Side-chain substitutions in a minibinder against a MAPEG family protein

The target is a MAPEG family protein from Allomyces macrogynus.

Target sequence: MSAAITLTSDFGYVVLSLVALNLHYSTSSRYVMALRKKYGVQYPDMGNGRYAAKLTDAQWHEFNSAQRVHQNYLEQLPTVNTMVLLSGLFNPTWTAGLTGAYIIGRQIYIHGYIHSGPQARLRGSALFWPAFFGLVGIAAHGAIKSLGYL

Starting binder sequence: SDEEEQASAIAKIFLAQASANASIAEFKLDENEDDDGDEEIDDYVSILLFLAEILLFLVERLFPDLDDPYVSETYEKIAERVEELRERLASR

Predicted complex (target, then binder):
């Protein structure tokens, strides 16, 4: 079992990539914060309250769409964090690279959403979903190998 | 030894993520306490608890001989918390 698991200093790269991922998430809230200031959508209104009700249809769509992009990232973060840790047990270097690709995909998704529309957003998800499934694949392959089926 | 220090550090990281997953699950249950039977919320909470359980399992499996009282104590606290959240989820 332990022979298939890497517990080396290379796991430091996994930790650094995890730090980068969570910092990227944390700073990505800037887009929603800027729209809150621009449109006067004060807390605790999350896009369906008294302040958001006063927005034009275009402003409402812009704010609520930015909010959904940020919430979607948060909702997936525990899964991504866990897969980074699991994948990192078996292949630290590939894990760090795939996590970097995931971050880039998330940034493309956020940027495309803000400036272009659904098509530009899809380019970001076309990167971060394969990166995520790459992490899952490394974790699953390592687990299967450790069990002796490969 | 350096190997034991590295194992302890990795175990603590796994436990921290397990604790975070459990905390988010608990927050979701608290936020939606009056929304019994919402399959989407219940499925999300179940996934978070599963992810925490995998991390706990790996700590026990990968570091069975680790002599670190903090890791052992923290493991037991998180495992108990996850079990309680599983019972709470099941009662919805």
């Amino acid at each position: 079992m332990s022979a298939a698991i890497t517990l080396t200093s290379d796991f430091g790269y996994v930790v650094l990539s995890l730090v980068a991922l969570n910092l990227h998430y944390s700073t990505s809230s800037r887009y929603v914060m800027a729209l809150r200031k621009k449109y006067g959508v004060q807390y605790p209104d999350m896009g369906n309250g008294r302040y958001a009700a006063k927005l034009t249809d275009a402003q409402w769509h812009e704010f609520n769409s930015a909010q959904r992009v940020h919430q979607n990232y948060l909702e997936q973060l525990p899964t991504v964090n866990t897969m980074v840790l699991l994948s990192g047990l078996f292949n630290p270097t590939w894990t760090a690279g795939l996590t970097g690709a995931y971050i880039i995909g998330r940034q493309i998704y956020i940027h495309g959403y803000i400036h272009s529309g659904p098509q530009a957003r899809l380019r970001g998800s076309a990167l971060f979903w394969p990166a995520f499934f790459g992490l899952v694949g490394i974790a699953a392959h390592g687990a299967i190998k450790s069990l002796g089926y490969l | 030894s350096d190997e034991e220090e590295q194992a302890s550090a990795i175990a603590k990281i796994f436990l921290a993520q397990a604790s975070a997953n459990a905390s988010i699950a608990e927050f979701k249950l608290d936020e939606n306490e009056d929304d019994d039977g919402d399959e989407e919320i219940d499925d999300y909470v179940s996934i978070l608890l599963f992810l925490a359980e995998i991390l706990l399992f790996l700590v026990e499996r990968l570091f069975p001989d680790l002599d670190d009282p903090y890791v052992s104590e923290t493991y037991e606290k998180i495992a108990e918390r996850v079990e309680e959240l599983r019972e709470r989820l099941a009662s919805r």

All structures and effects on binding described here are computed predictions rather than measurements.

1. With F14→Y, I24→V and L62→Y, the binder is predicted to hold the target more tightly. In binder helix 1, Y14 stays against target L85, exchanges L89 for F11 and adds a hydrogen bond to the L85 backbone, while V24 loses a marginal contact with target P78. In helix 2, Y62 keeps target L89 and meets A3 in place of I5. Binder L55 also gains target L85. No single substitution can take the credit, and all three pass into the parent sequence.

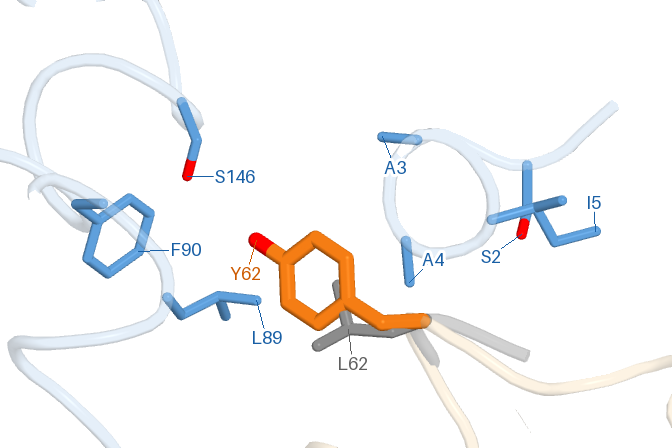
L62→Y near target S2, A3, A4, I5, L89, F90 and S146, with the old side chain gray, the new one orange and target residues blue. Dashes in these pictures mark polar contacts in a single prediction; some don't hold up in repeat predictions, and the text doesn't count them.

2. For binding to the target, I47→H is predicted to be beneficial. The isoleucine, in binder helix 2, only grazes target T79, whereas histidine forms a hydrogen bond with it. Giving the threonine hydroxyl a polar partner probably accounts for the gain. This design becomes the parent sequence.

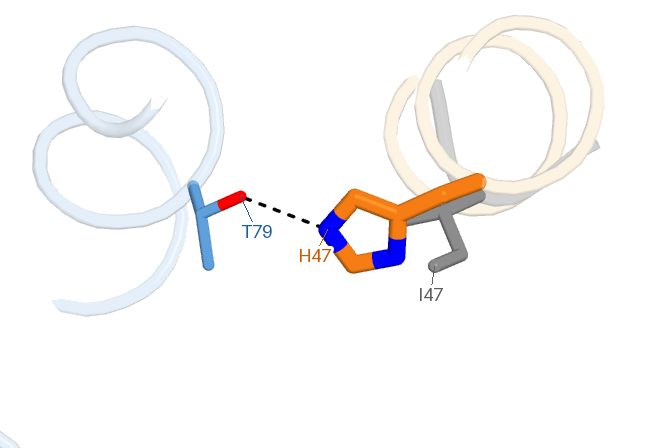
I47→H beside target T79.

3. On a first reading, Y14→F seems neutral for predicted binding. Phenylalanine still lies against target L85 and L89, as tyrosine does in the parent sequence, but gives up F11 and the hydrogen bond to the L85 backbone. Binder L58 also loses target L89. The ring alone appears sufficient here, with the hydroxyl adding little. The parent sequence keeps Y14.

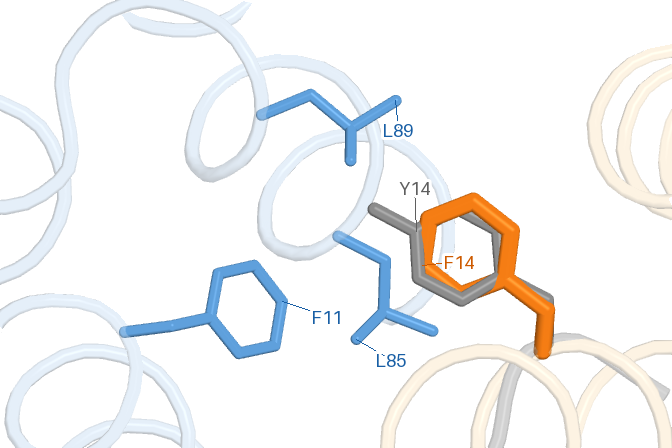
Y14→F with target F11, L85 and L89.

4. Versus the parent sequence, the L51→V design is predicted to be by far the weaker binder. L51, in the middle of binder helix 2, rests on target T79 and T82; with valine, the binder cannot be placed reliably. Valine is shorter, branches close to the backbone and is less favorable in a helix, so lost reach or a less stable helix could be responsible. L51 is retained.

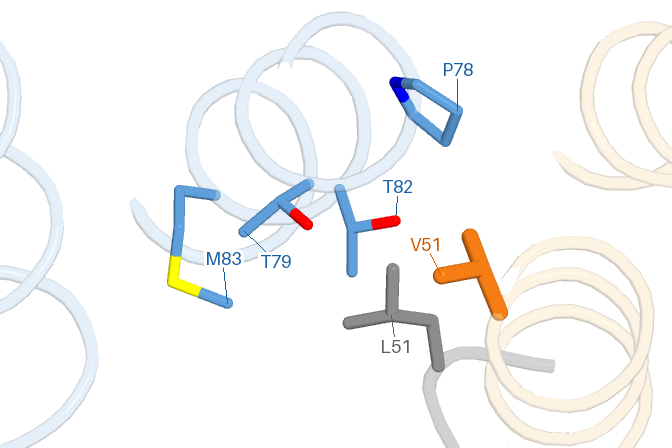
L51→V with target P78, T79, T82 and M83.

5. With Q6→R, the modelled complex seems about as tightly bound as before. Near the start of binder helix 1, glutamine only brushes target L7. The longer arginine donates a hydrogen bond to the L7 backbone and lies against target T8. These contacts bring no clear benefit, perhaps because a bond to a loop at the interface edge competes with water. The substitution is not carried forward.

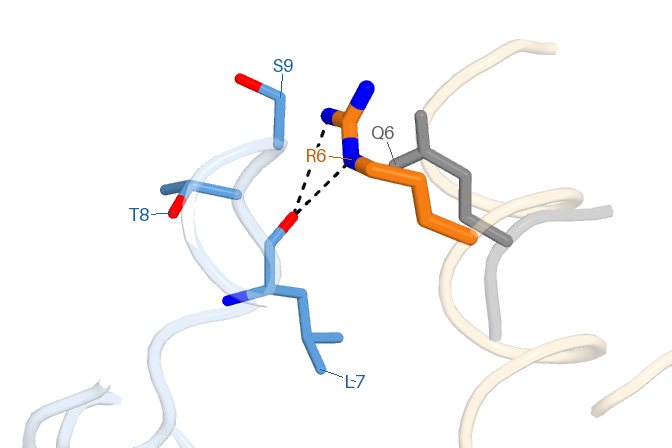
Q6→R near target L7, T8 and S9.

6. If the binder undergoes I10→V, its complex with the target is expected to form about as readily. Both side chains sit against target L7 and F11 from helix 1. Valine preserves the branched, nonpolar shape of isoleucine, and the missing carbon is apparently unnecessary for reaching this patch. The parent sequence keeps I10.

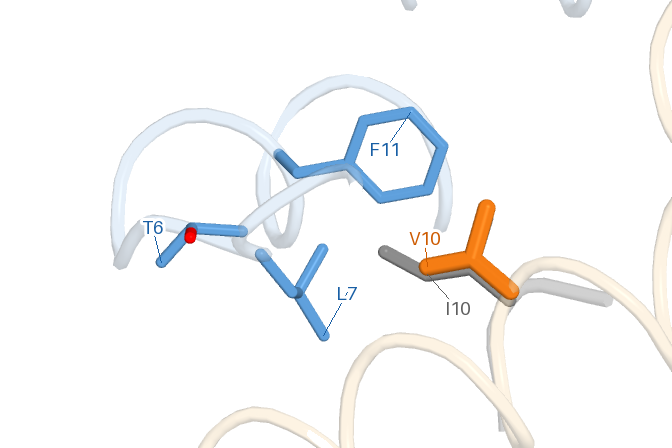
I10→V with target T6, L7 and F11.

7. With E5→K, the binder is predicted to hold the target about as tightly. Neither glutamate nor lysine at this helix 1 position makes lasting contact with the target, which probably explains why even a reversal of charge is tolerated. E5 stays.

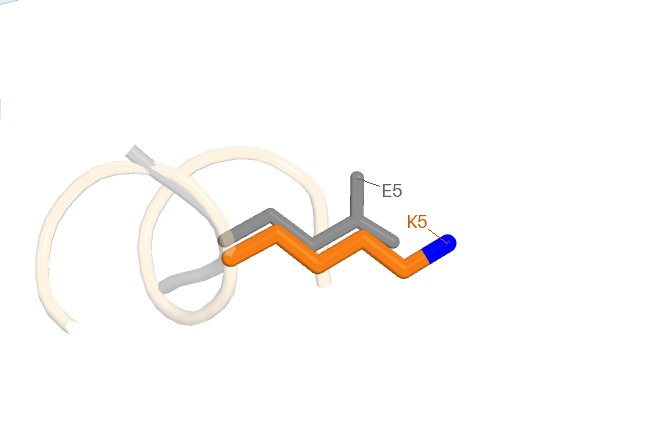
E5→K, with no target residue near enough to be drawn.

8. For computed binding, Y62→F is essentially inconsequential. In the current parent sequence, binder Y62 lies against target I5 and forms a hydrogen bond with S146. Phenylalanine cannot make that bond but remains in contact with both residues. As at binder position 14, the ring seems able to serve without its hydroxyl. Y62 is retained.

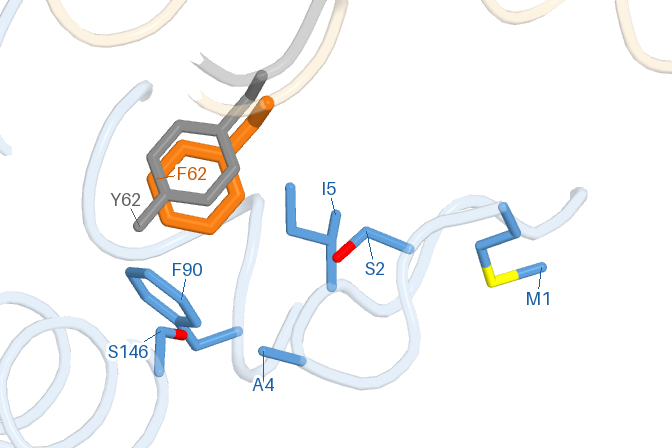
Y62→F among target M1, S2, A4, I5, F90 and S146.

9. Taken together, E5→K, Q6→R and Y14→F seem neutral for predicted binding. Binder K5 has no stable partner on the target, while R6 touches target L7 and T8 and bonds to the L7 backbone. Binder F14 again loses target F11 and the bond to L85, and binder L58 loses target L89. Each substitution is neutral alone, and combining them reveals no hidden advantage. The parent sequence is unchanged.

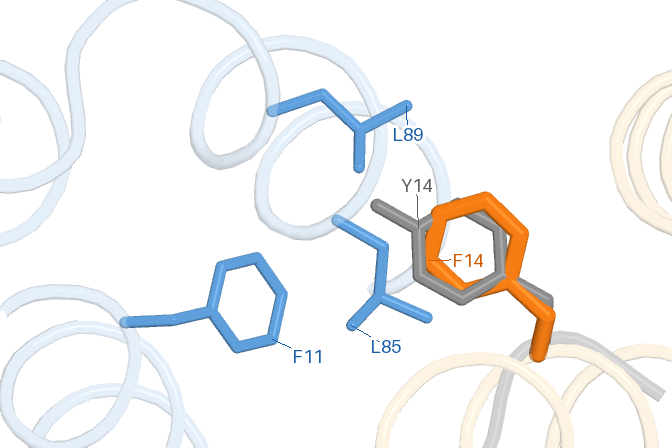
Y14→F in the combined design, with target F11, L85 and L89.

10. Versus the parent sequence, the Q17→P design is expected to be a much weaker binder. Binder Q17 forms a hydrogen bond with target N81 and fits against both N81 and L85. The proline design has no dependable bound arrangement. Proline removes the side-chain amide and also lacks the backbone NH that a helix needs, so the damage may reflect a distorted helix 1 as much as lost contacts. Q17 is kept.

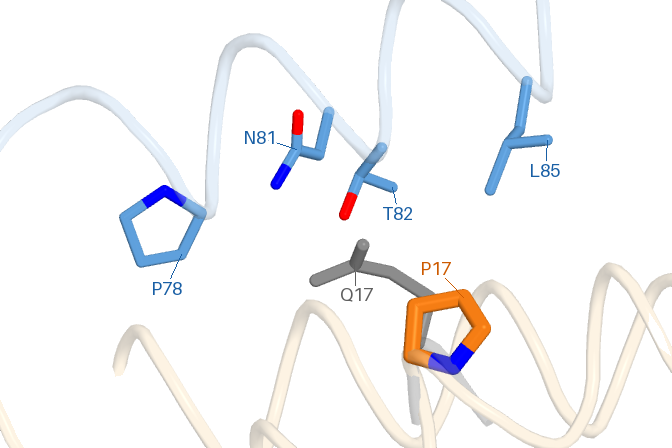
Q17→P with target P78, N81, T82 and L85.

11. With L51→Y, I54→E and L58→I, the modelled complex seems far more loosely bound. The original residues form a nonpolar stripe along binder helix 2: L51 meets target T79 and T82, I54 meets L86, and L58 meets L86 and L89. After substitution, the binder's position is too uncertain to assign contacts. Tyrosine may crowd the threonines, and glutamate may bring a charge against leucine, but the individual effects cannot be separated. None is adopted.

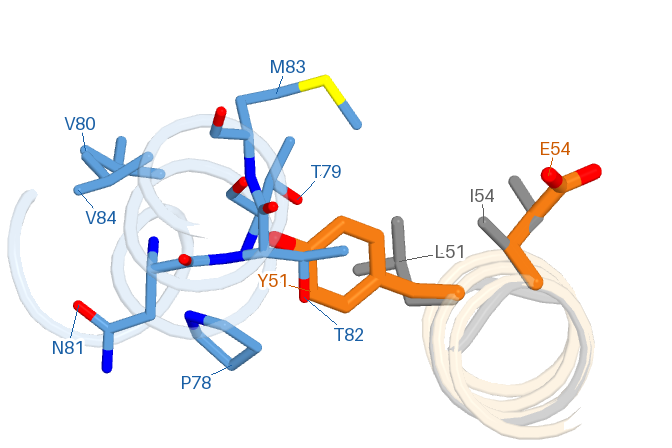
L51→Y and I54→E laid onto the pose of the parent sequence, with target residues P78 through V84.

12. If the binder undergoes Y14→F, Q17→Y and Y44→H, its complex is expected to form much less readily. In the parent sequence, these side chains make hydrogen bonds to the target's L85 backbone, N81 and E75 backbone, respectively. No trustworthy placement emerges for the new design. Because Y14→F is tolerated alone, suspicion falls on the bulky ring at 17 or the shorter reach at 44, although neither is isolated. The parent sequence stands.

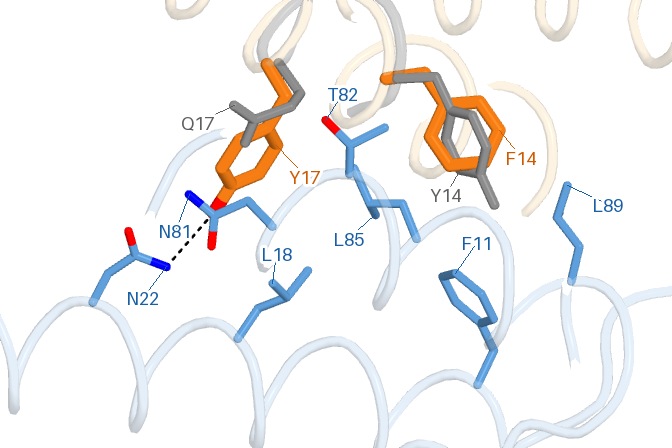
Q17→Y and Y14→F with target F11, L18, N22, N81, T82, L85 and L89.

13. With L58→A, the binder is predicted to hold the target more tightly. Leucine in helix 2 presses against target L86 and L89, which alanine scarcely reaches. The gains appear a turn farther along: binder R61 forms a hydrogen bond to the backbone of target S146, and binder Y62 picks up target L89 and F90. The smaller side chain plausibly lets the end of the helix settle better against the target. This design becomes the parent sequence.

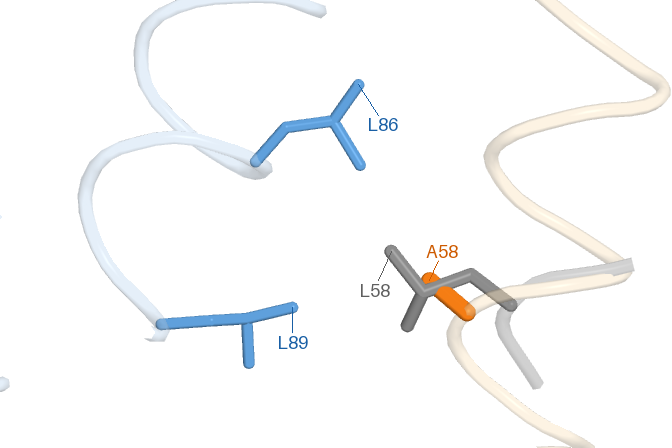
L58→A beside target L86 and L89.

14. For binding to the target, L55→I is predicted to matter little. In binder helix 2, leucine spans target T82 and L85, whereas isoleucine keeps only T82. Binder I13 also loses target L85. The contacts alone do not explain why these losses are tolerated, though binder Y14 and Q17 may cover that leucine well enough. L55 stays.

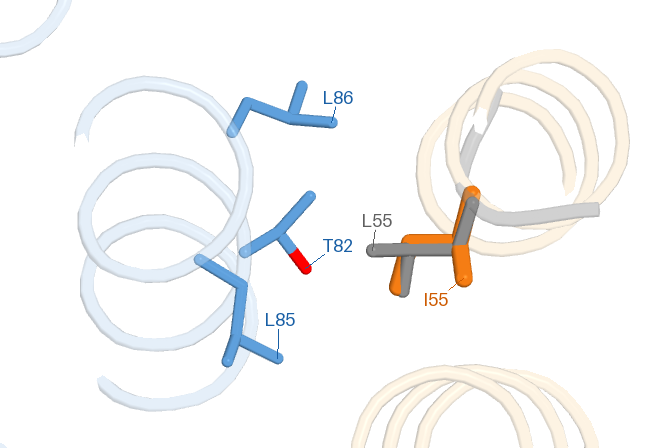
L55→I with target T82, L85 and L86.

15. On inspection, R61→H seems neutral for computed binding. Histidine, near the end of binder helix 2, gives up arginine's hydrogen bond to the backbone of target S146 and only skims target A3 and A4. Meanwhile, binder Y62 and target I5 gain a hydrogen bond between their backbones. Either one bond offsets the other or the arginine contributes little. R61 is retained.

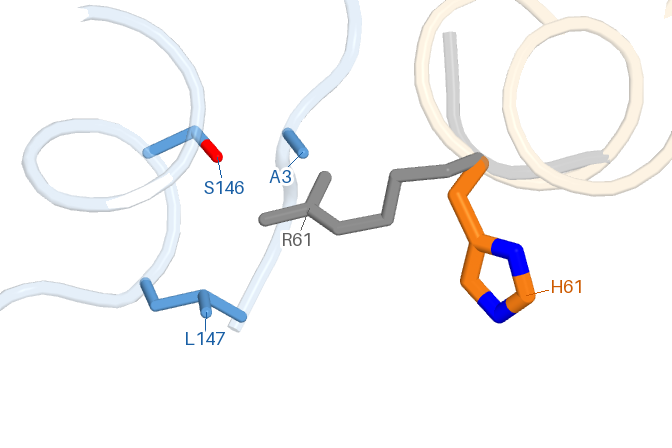
R61→H near target A3, S146 and L147.

The best design overall is design 13, which carries F14→Y, I24→V, I47→H, L58→A and L62→Y. It is predicted to bind far better than the starting binder, and its interface is modelled with confidence.

Final binder sequence: SDEEEQASAIAKIYLAQASANASVAEFKLDENEDDDGDEEIDDYVSHLLFLAEILLFAVERYFPDLDDPYVSETYEKIAERVEELRERLASR

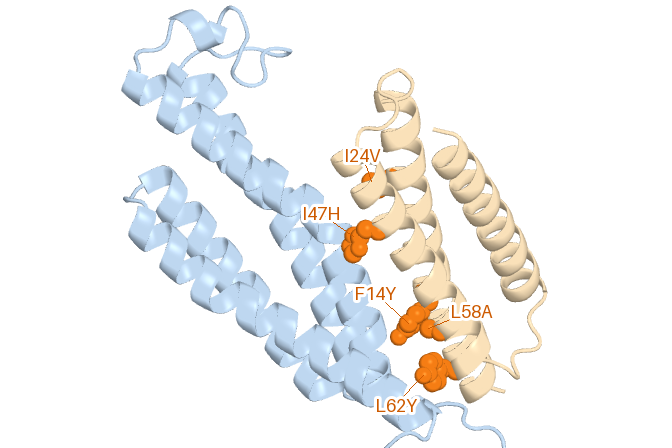
The whole final complex, with the target pale blue, the binder pale orange and the side chains that differ from the start as orange spheres.

The predictions favor a binder that lays two helices over the target's largely nonpolar surface and supplies hydrogen-bond partners for its polar groups. On binder helix 1, isoleucine or valine at 10 covers target L7 and F11, while I13 meets L85 and an aromatic ring at 14 covers L85 and L89. On helix 2, binder L48, L51, I54 and L55 follow the target helix from P78 to L86. Leucine is preferred at 51, whereas 55 also accepts isoleucine. Alanine is favored over leucine at 58, alongside a ring at 62 that reaches target I5, L89 and F90.

Among polar residues, the predictions favor histidine at binder position 47, opposite target T79. The best design also preserves the bonds from binder Q17, N21 and Y44 to target N81, T82 and the E75 backbone, respectively. Binder positions 5, 6 and 61 tolerate the substitutions tried. The clearest things to avoid are valine at 51 and proline at 17. Tyrosine at 17 or 51, glutamate at 54, histidine at 44 and isoleucine at 58 also warrant caution, although the evidence against them comes only from combined substitutions.